Antibody Fv variants against a Rhizobium/Agrobacterium Nudix protein

The starting design is an antibody Fv that sits on an arginine-rich patch of its target, a putative NTP pyrophosphohydrolase of the MutT/Nudix family from the Rhizobium/Agrobacterium group. All structures and binding effects here are computed rather than measured, and may be mistaken.

Target: MTLLARLASDVQLMFRRPPRQQYGAICYRVRKKSGEVEVLLMTSRDTGRWVIPKGWPMTGKCAHEVAAQEALEEAGVRGVAETETLGAYTYSKVLRDGVQVVCKVQVYALEVTEMVKNFKEKGERRIEWVSLDEAAGRVREPELRGLFLAFKRKMSDRLSPKAAKQQAPAAKQIAAE

Starting design: VH: QVQLQESGPGLVKPSETLSLTCTVSGFPVSSYFWHWVRQAPGKGLEWLGVINYGGKALYNTPFTSRLTISVDTSKNQFSLKLSSVTAADTAVYYCAREFSNSFDHWGQGTLVTVSS VL: EIVLTQSPDFQSVTPKEKVTITCRASQSIDEELHWYQQKPDQSPKLLIKHASTLLSGIPSRFSGSGSGTDFTLTINSLEAEDAATYYCQQNFNDRATFGQGTKLEIK

Computed backbone of the complex, before any changes:
């Protein structure tokens, strides 16, 4: 056993189980009356777990476009996906042959503009709109739970009265002292 | 606010089927995963199984041949049936809600005694 | 199956003293370890989720720590009302398991 063979084996161990890439969407809406942020959850077809819309890479589409397409196909959601990711989470998937693989889901916020009545997977999944705290409590992946809570903090800052004042004309902002 | 209440016969004869129902108020049973846990007198907690909204259940391995968990979304209930019971199945039976992968709400428990 | 082993099985403690209870998992469960308190003739009560997150309404004298396989529940100044049995629990792989329990008594 040569030193080169051991080095090659060590490099192979570093990369022997790279996660398979997926893209997903946290689809959200801000309720006009309450100001509350609601997000979409749906059930997975194989396990019945609460998940977000997600799927595999698509030729000719960048990550946030894939996330938006999956939101449309799986949940009937159209909207504007942010190009900046919220982060990622991993989960284990059992393939048809019984092989277990790790999937990494890169996640994008998508502000909903329209719910479509007829879409590819209509009727195949239970769909619910829930608060960010409820979403974090229903999903089983710890990292996805964390993304919902981080998104809650981000949206809380964006929608706060302090943020609204910073968008007001400068003449209305009074300097202290 | 979530409330869980176990109900069913407190006495079951050996070789018969133990049947319990958990009635859920405050939240739809269709939105969460629901668990059954039991505790024999003076013993620790033993997980029995879990069910989701679609009626898909997963059972603790020793119970796979005897245990059935089911859900009735119209009554907001889920149920347990344990067949071919013996004195070893005498326990307090609890239902519980899963939230954040932990069990945050529990019923008050119901004692089931298996005796001739 | 993920086995959880608690230590000690039983502990008699003087009020105001510090109590430490350990839970060891047979394989890594990251931070997905939960602690429950059960008083006589009562249902279990969730104290701590995800190793260290204290639930609302639980006294600050309770704390949790650990990750991977080794976890600790600490009660920093024991009160008489803390006499109970304590269980660790995991639900990491869809098949929940509990530790065997630690019974805590007041001297």
């Amino acid at each position: 056993m040569t030193l080169l063979a051991r080095l090659a084996s060590d490099v192979q161990l570093m990369f022997r189980r790279p996660p398979r890439q997926q893209y997903g969407a946290i689809c959200y809406r801000v309720r006009k009356k309450s100001g509350e942020v609601e997000v979409l959850l749906m059930t997975s077809r194989d396990t019945g777990r609460w998940v977000i819309p997600k799927g595999w890479p698509m030729t000719g589409k960048c990550a946030h476009e894939v996330a938006a397409q999956e939101a449309l196909e799986e949940a009937g959601v159209r909207g504007v996906a942010e190009t900046e990711t919220l982060g990622a989470y991993t989960y284990s998937k059992v393939l048809r042959d019984g092989v277990q693989v790790v999937c990494k889901v890169q996640v994008y916020a998508l502000e909903v503009t329209e719910m479509v009545k007829n879409f590819k997977e209509k009727g195949e999944r239970r769909i619910e709109w829930v608060s960010l705290d409820e979403a974090a409590g229903r999903v089983r992946e710890p990292e996805l739970r964390g993304l919902f809570l981080a998104f809650k903090r981000k949206m809380s800052d964006r929608l706060s009265p302090k943020a609204a004042k910073q968008q007001a004309p400068a003449a209305k902002q009074i300097a202290a002292e | 606010q979530v409330q869980l209440q176990e109900s069913g016969p407190g006495l079951v004869k050996p070789s018969e089927t133990l049947s319990l129902t958990c009635t859920v108020s405050g939240f739809p049973v269709s939105s969460y995963f629901w668990h059954w846990v039991r505790q024999a007198p003076g013993k620790g907690l033993e997980w029995l199984g879990v069910i989701n909204y679609g009626g898909k259940a997963l059972y603790n391995t020793p119970f796979t041949s005897r245990l059935t968990i089911s859900v009735d979304t119209s009554k907001n209930q889920f149920s347990l049936k344990l067949s071919s019971v013996t004195a070893a199945d005498t326990a307090v039976y609890y239902c519980a809600r899963e939230f954040s992968n932990s069990f945050d709400h529990w019923g008050q428990g119901t004692l089931v005694t298996v005796s001739s | 199956e993920i086995v959880l082993t608690q230590s000690p099985d039983f502990q008699s403690v003087t009020p105001k003293e510090k109590v430490t209870i350990t839970c060891r998992a047979s394989q890594s469960i990251d931070e997905e370890l939960h602690w429950y308190q059960q008083k006589p003739d009562q249902s279990p009560k969730l104290l701590i989720k995800h190793a260290s997150t204290l639930l609302s309404g639980i006294p600050s004298r309770f704390s949790g720590s650990g990750s991977g396989t080794d976890f600790t529940l600490t009660i920093n100044s024991l009160e008489a009302e803390d006499a109970a049995t304590y269980y660790c629990q995991q639900n990491f792989n869809d098949r929940a398991t509990f530790g065997q329990g630690t019974k805590l008594e007041i001297k």

Binder residues carry H: or L: for the heavy or light chain, and unprefixed residues belong to the target. Numbering is sequential along each chain.

CDR-H1 and CDR-H2 cover the strands and loops around Thr43, Trp50 and Arg126, while H:Tyr32 and H:Phe99 lie against the helix bearing Glu134. Acidic side chains meet the arginines: H:Glu98 pairs with Arg140, L:Asp94 with Arg49 and Arg140, and L:Glu32 with Arg145. Each mutant is compared with its parent, the best design up to that point.

1. L:D94E scores above the starting design and becomes the parent. The CDR-L3 aspartate forms salt bridges with Arg49 and Arg140, whereas the longer glutamate only grazes Arg140. These contacts do not explain the gain.

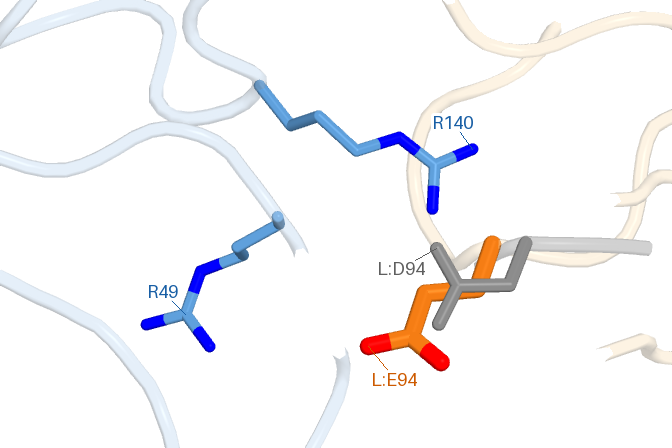
L:D94E beside Arg49 and Arg140, with the old side chain gray, the new one orange and target residues blue. Here and below, any dashes link polar atoms that lie close in one sampled model; the text goes by what most predictions agree on, which may be fewer bonds.

2. With H:S100P, predicted binding is far weaker. In the parent, this CDR-H3 serine makes a backbone-to-backbone hydrogen bond with Gly137. Proline lacks an amide hydrogen and restricts the backbone, so it may disrupt that pairing, although the mutant cannot be placed reliably enough to tell.

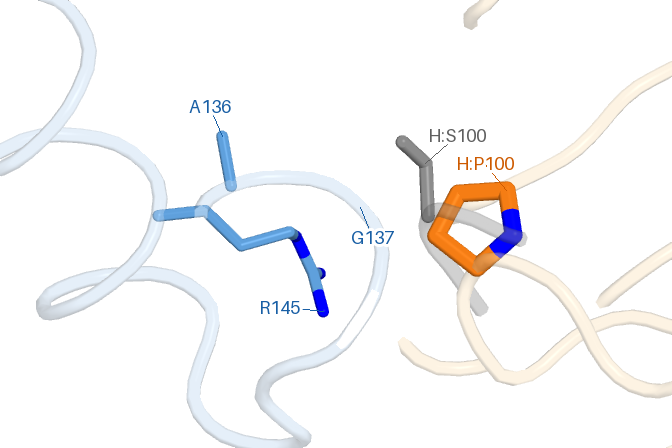
H:S100P with Ala136, Gly137 and Arg145.

3. H:F99Y weakens the modelled interaction. The CDR-H3 phenylalanine rests against Glu134 and Gly137. Tyrosine stays on Gly137 but trades the Glu134 packing for hydrogen bonds to Glu134 and the Asp133 backbone. These bonds may not repay the cost of taking the hydroxyl out of water.

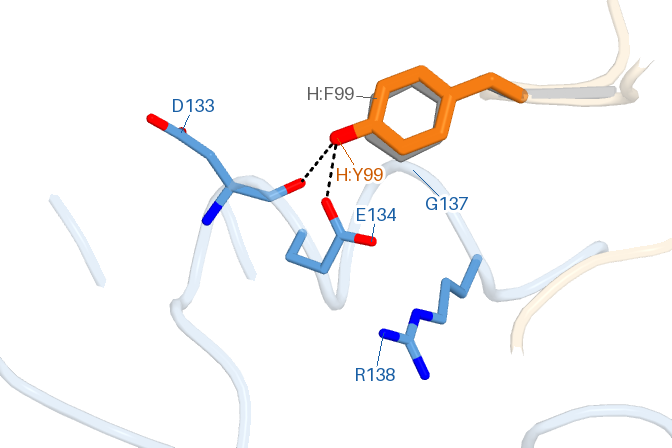
H:F99Y with Asp133, Glu134, Gly137 and Arg138.

4. Predicted affinity falls sharply with L:E32L. Leucine preserves this CDR-L1 position's contact with Pro142 but cannot form the salt bridge to Arg145. Elsewhere, H:Asn101 loses its hydrogen bond to the Arg140 backbone, and L:Glu94 gains a salt bridge to Arg140. Leaving Arg145 without its acidic partner is probably the main cost.

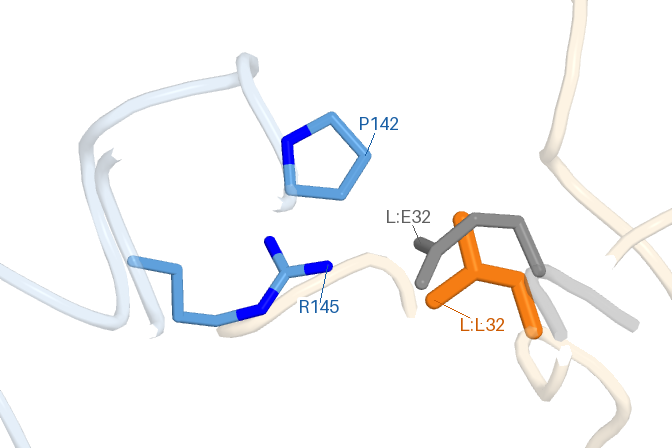
L:E32L beside Pro142 and Arg145.

5. H:F33N/H:Y53H/H:F99N scores far below the parent. The mutations replace an aromatic residue in each heavy-chain CDR: H:Phe33 against Arg49 and Arg140, H:Tyr53 against Thr43 and Arg126, and H:Phe99 against Glu134 and Gly137. Smaller, more polar side chains plausibly cover these surfaces less well, but the mutant's placement is uncertain and no single mutation can be blamed.

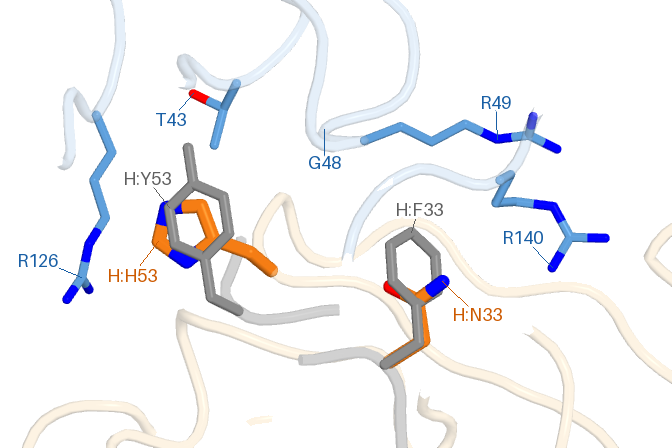
H:Y53H and H:F33N with Thr43, Gly48, Arg49, Arg126 and Arg140.

6. With H:Y32L/H:Y53N/L:E32D, the modelled interface deteriorates badly. In the parent, H:Tyr32 of CDR-H1 hydrogen-bonds to Glu134 and lies against it and Arg138, H:Tyr53 covers Thr43 and Arg126, and L:Glu32 reaches Pro142 and Arg145. Removing the rings and shortening the acid may loosen all these sites, though no dependable bound structure emerges to show it.

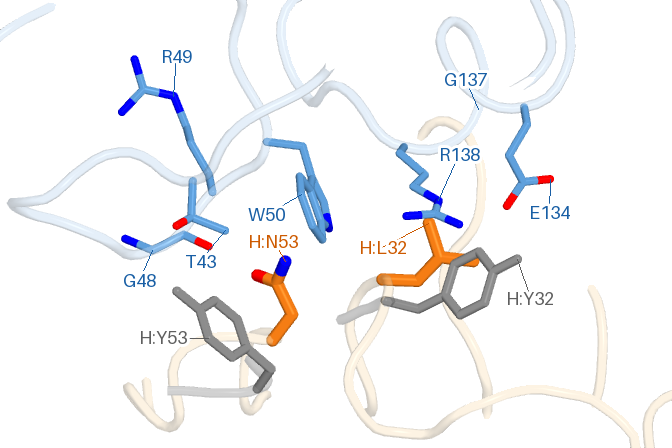
H:Y53N and H:Y32L, laid onto the parent's pose, with Thr43, Trp50, Glu134 and Arg138.

7. H:N101D lowers predicted affinity. The CDR-H3 asparagine hydrogen-bonds to the Arg140 backbone, while aspartate instead forms salt bridges with Arg140 and Arg145. H:Phe33 also shifts from Arg140 to Gly48, L:Glu32 leaves Pro142, and the L:Asn91 backbone bonds to Arg140. An amide, which can donate a hydrogen bond, may suit this spot better than another negative charge.

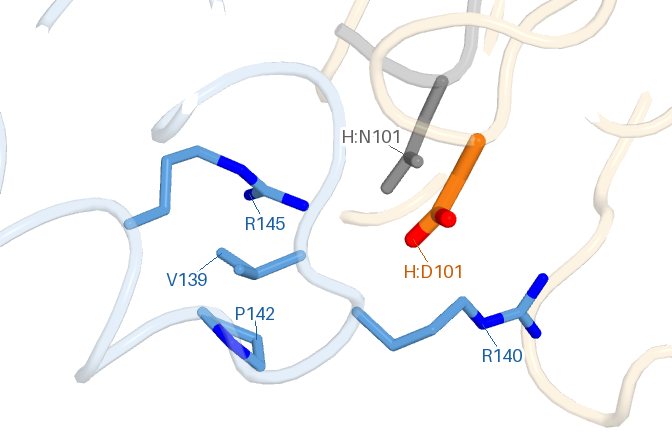
H:N101D among Val139, Arg140, Pro142 and Arg145.

8. With H:G54I, the modelled interaction gets stronger, and the mutation is carried forward. The CDR-H2 glycine has no lasting contact with the target, whereas isoleucine lies against Thr47 and Gly48. The gain likely comes from a nonpolar side chain covering surface that glycine cannot reach.

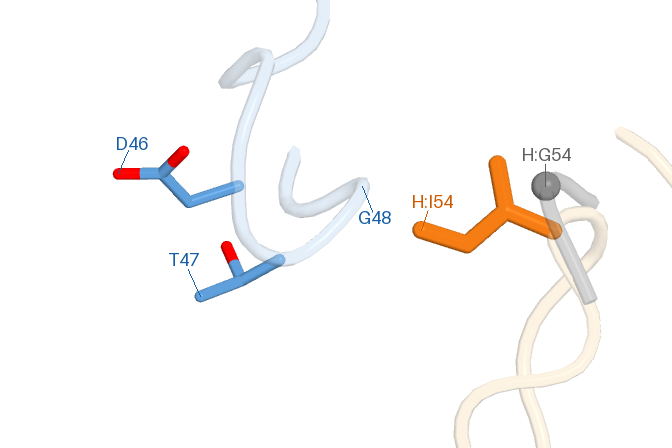
H:G54I beside Asp46, Thr47 and Gly48.

9. L:E32D scores below the new parent. Aspartate keeps the charge but is one methylene shorter, and it loses touch with Pro142 and Arg145. H:Asn101 also loses its hydrogen bonds to Arg145 and the Arg140 backbone, though H:Ser31 gains one to Glu128. Together with L:E32L, this suggests that the position needs reach as well as charge.

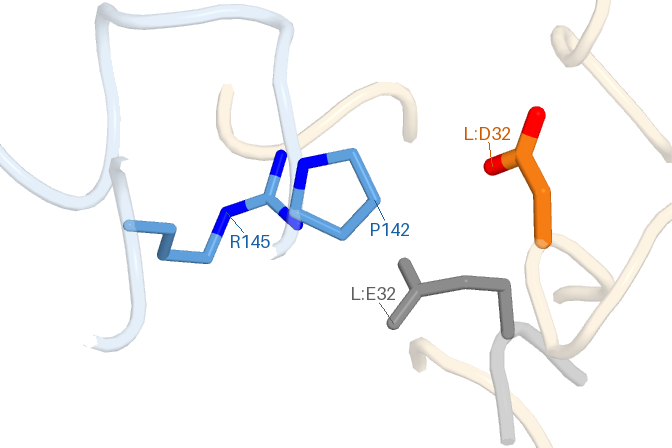
L:E32D beside Pro142 and Arg145.

10. Predicted binding is much weaker for H:F33N/H:N52S/L:H50Y. H:Ser52 keeps the asparagine's hydrogen bond to the Thr47 backbone, and L:Tyr50 in CDR-L2 touches and hydrogen-bonds to Arg145 as histidine does. H:Asn33, however, gives up the ring's packing against Arg49 and Arg140, and H:Asn101 again loses its hydrogen bonds. The missing phenylalanine is a plausible cause, but no mutant isolates it.

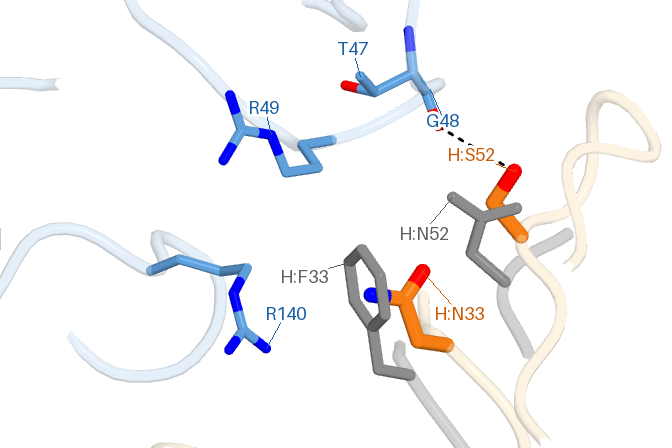
H:N52S and H:F33N with Thr47, Gly48, Arg49 and Arg140.

11. H:Y53P/L:T53E/L:N91G improves the modelled interface, and this mutant becomes the parent. H:Pro53 gives up the tyrosine's contacts with Thr43 and Arg126 and settles against Trp50, while H:Ile54 now reaches Thr43. In CDR-L3, L:Gly91 hydrogen-bonds through its backbone to Arg140, which the asparagine only brushes. Neither L:Thr53 nor L:Glu53 holds a contact with the target. Elsewhere, H:Phe33 moves from Arg140 to Gly48, and H:Asn101 loses its bond to Arg145. A closer fit of the loops may explain the gain, but the credit cannot be divided among the mutations.

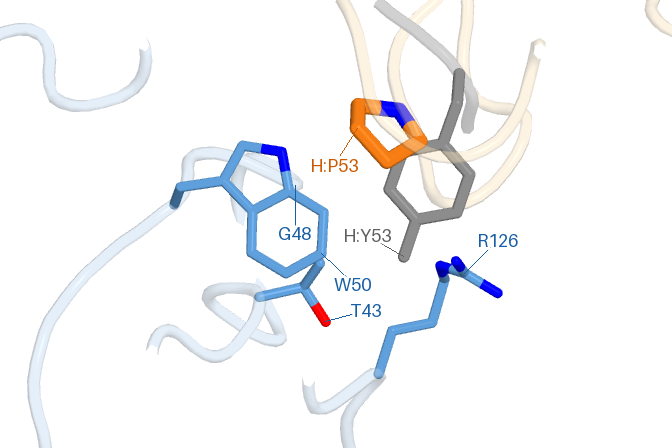
H:Y53P with Thr43, Gly48, Trp50 and Arg126.

12. For H:S31E/H:P53T/H:F99Y, predicted affinity falls. H:Glu31 in CDR-H1 keeps the backbone bond to Trp50 and adds a salt bridge to Arg138, but it puts a negative charge near Glu128, the serine's hydrogen-bond partner. H:Thr53 stays against Trp50 and adds hydrogen bonds to Gly48 and Arg126, and H:Tyr99 again bonds to Asp133 and Glu134. Charge repulsion and the tyrosine, already unfavorable alone, may outweigh the added bonds.

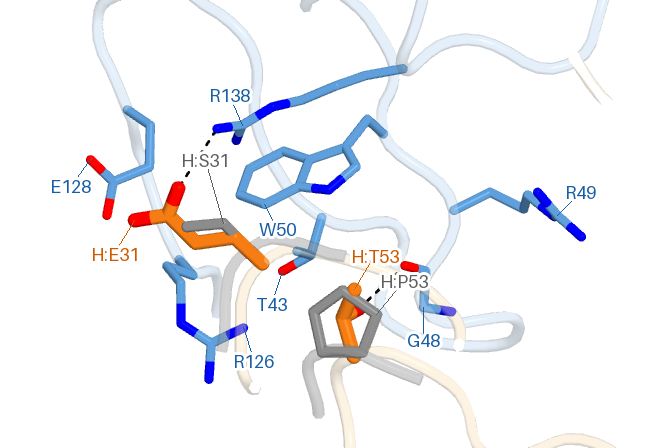
H:S31E and H:P53T with Gly48, Trp50, Arg126, Glu128 and Arg138.

13. H:S30Q/H:S100N/L:H50Q scores about level with the parent, which is retained. H:Gln30 keeps the backbone bond to Arg126 and replaces the serine's side-chain bond with packing. H:Asn100 preserves the backbone pairing with Gly137. L:Gln50 only skims Arg145, which histidine touches and hydrogen-bonds to, while H:Glu98 gains a salt bridge to Arg49. The heavy-chain changes may be tolerated because the backbone bonds survive, though gains and losses could also cancel.

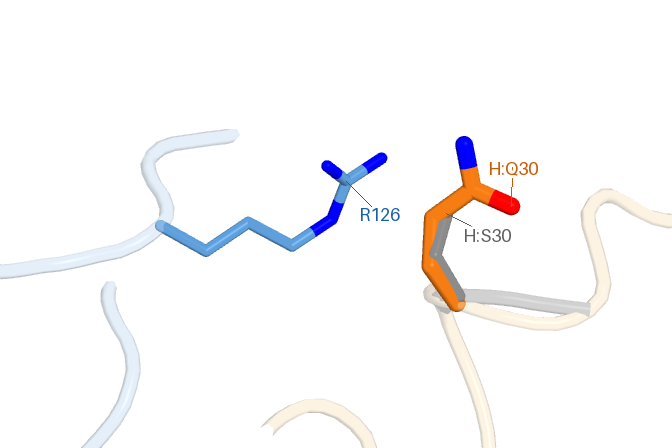
H:S30Q beside Arg126.

14. The modelled interaction gets weaker with H:N101F. The ring lies against Arg49, Val139 and Arg140 but cannot make the asparagine's hydrogen bond to the Arg140 backbone. H:Glu98 switches its salt bridge from Arg140 to Arg49, L:His50 loses its bond to Arg145, and the L:Phe92 backbone gains one to Arg140. As with aspartate, new contacts seem not to make up for losing the amide.

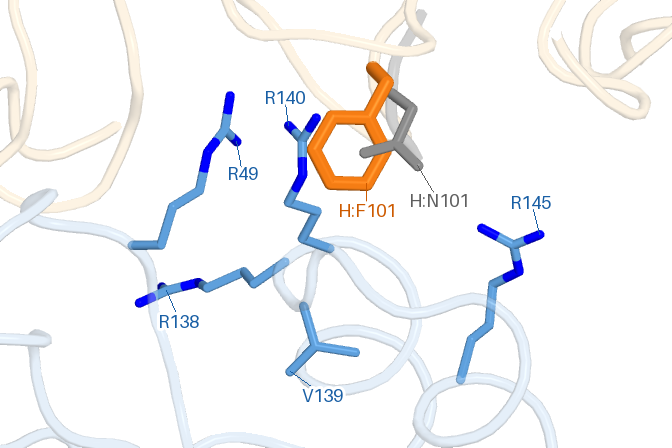
H:N101F with Arg49, Val139, Arg140 and Arg145.

The best design overall is mutant 11, which carries H:Y53P/H:G54I/L:T53E/L:N91G/L:D94E. It scores far above the start, and its interface is predicted with confidence.

Final design: VH: QVQLQESGPGLVKPSETLSLTCTVSGFPVSSYFWHWVRQAPGKGLEWLGVINPIGKALYNTPFTSRLTISVDTSKNQFSLKLSSVTAADTAVYYCAREFSNSFDHWGQGTLVTVSS VL: EIVLTQSPDFQSVTPKEKVTITCRASQSIDEELHWYQQKPDQSPKLLIKHASELLSGIPSRFSGSGSGTDFTLTINSLEAEDAATYYCQQGFNERATFGQGTKLEIK

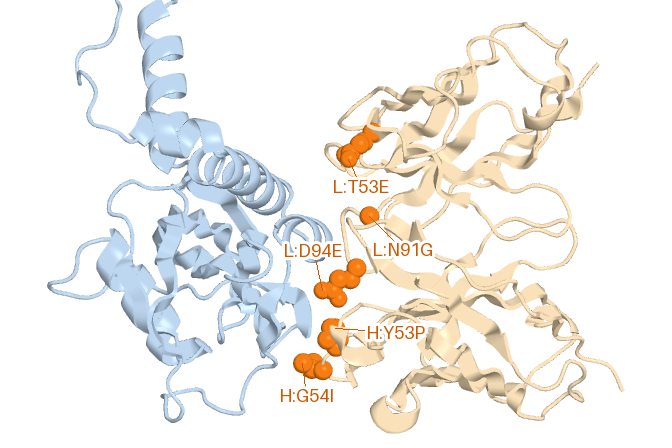
The final complex, with the target pale blue, the binder pale orange and side chains that differ from the start as orange spheres.

Against this target, the predictions favor well-placed glutamates facing the arginines: L:Glu32 at Arg145, H:Glu98 at Arg140 and L:Glu94, which pairs with Arg49 in the final model. They also favor an amide at H:101 for the Arg140 backbone, phenylalanine at H:99 against Glu134 and Gly137, and a nonpolar side chain such as isoleucine at H:54 beside Gly48. Support for the rings of H:Tyr32 and H:Phe33, for H:Pro53 against Trp50 and for L:Gly91 at Arg140 comes only from combined mutations. H:30 and H:100 bond through their backbones and appear to accept other polar side chains.

The predictions disfavor proline at H:100, a shorter or uncharged residue at L:32, tyrosine at H:99, an acid or bulky ring at H:101, and possibly an acid at H:31 near Glu128. Even on this basic patch, an added salt bridge need not raise predicted affinity when it displaces an existing hydrogen bond.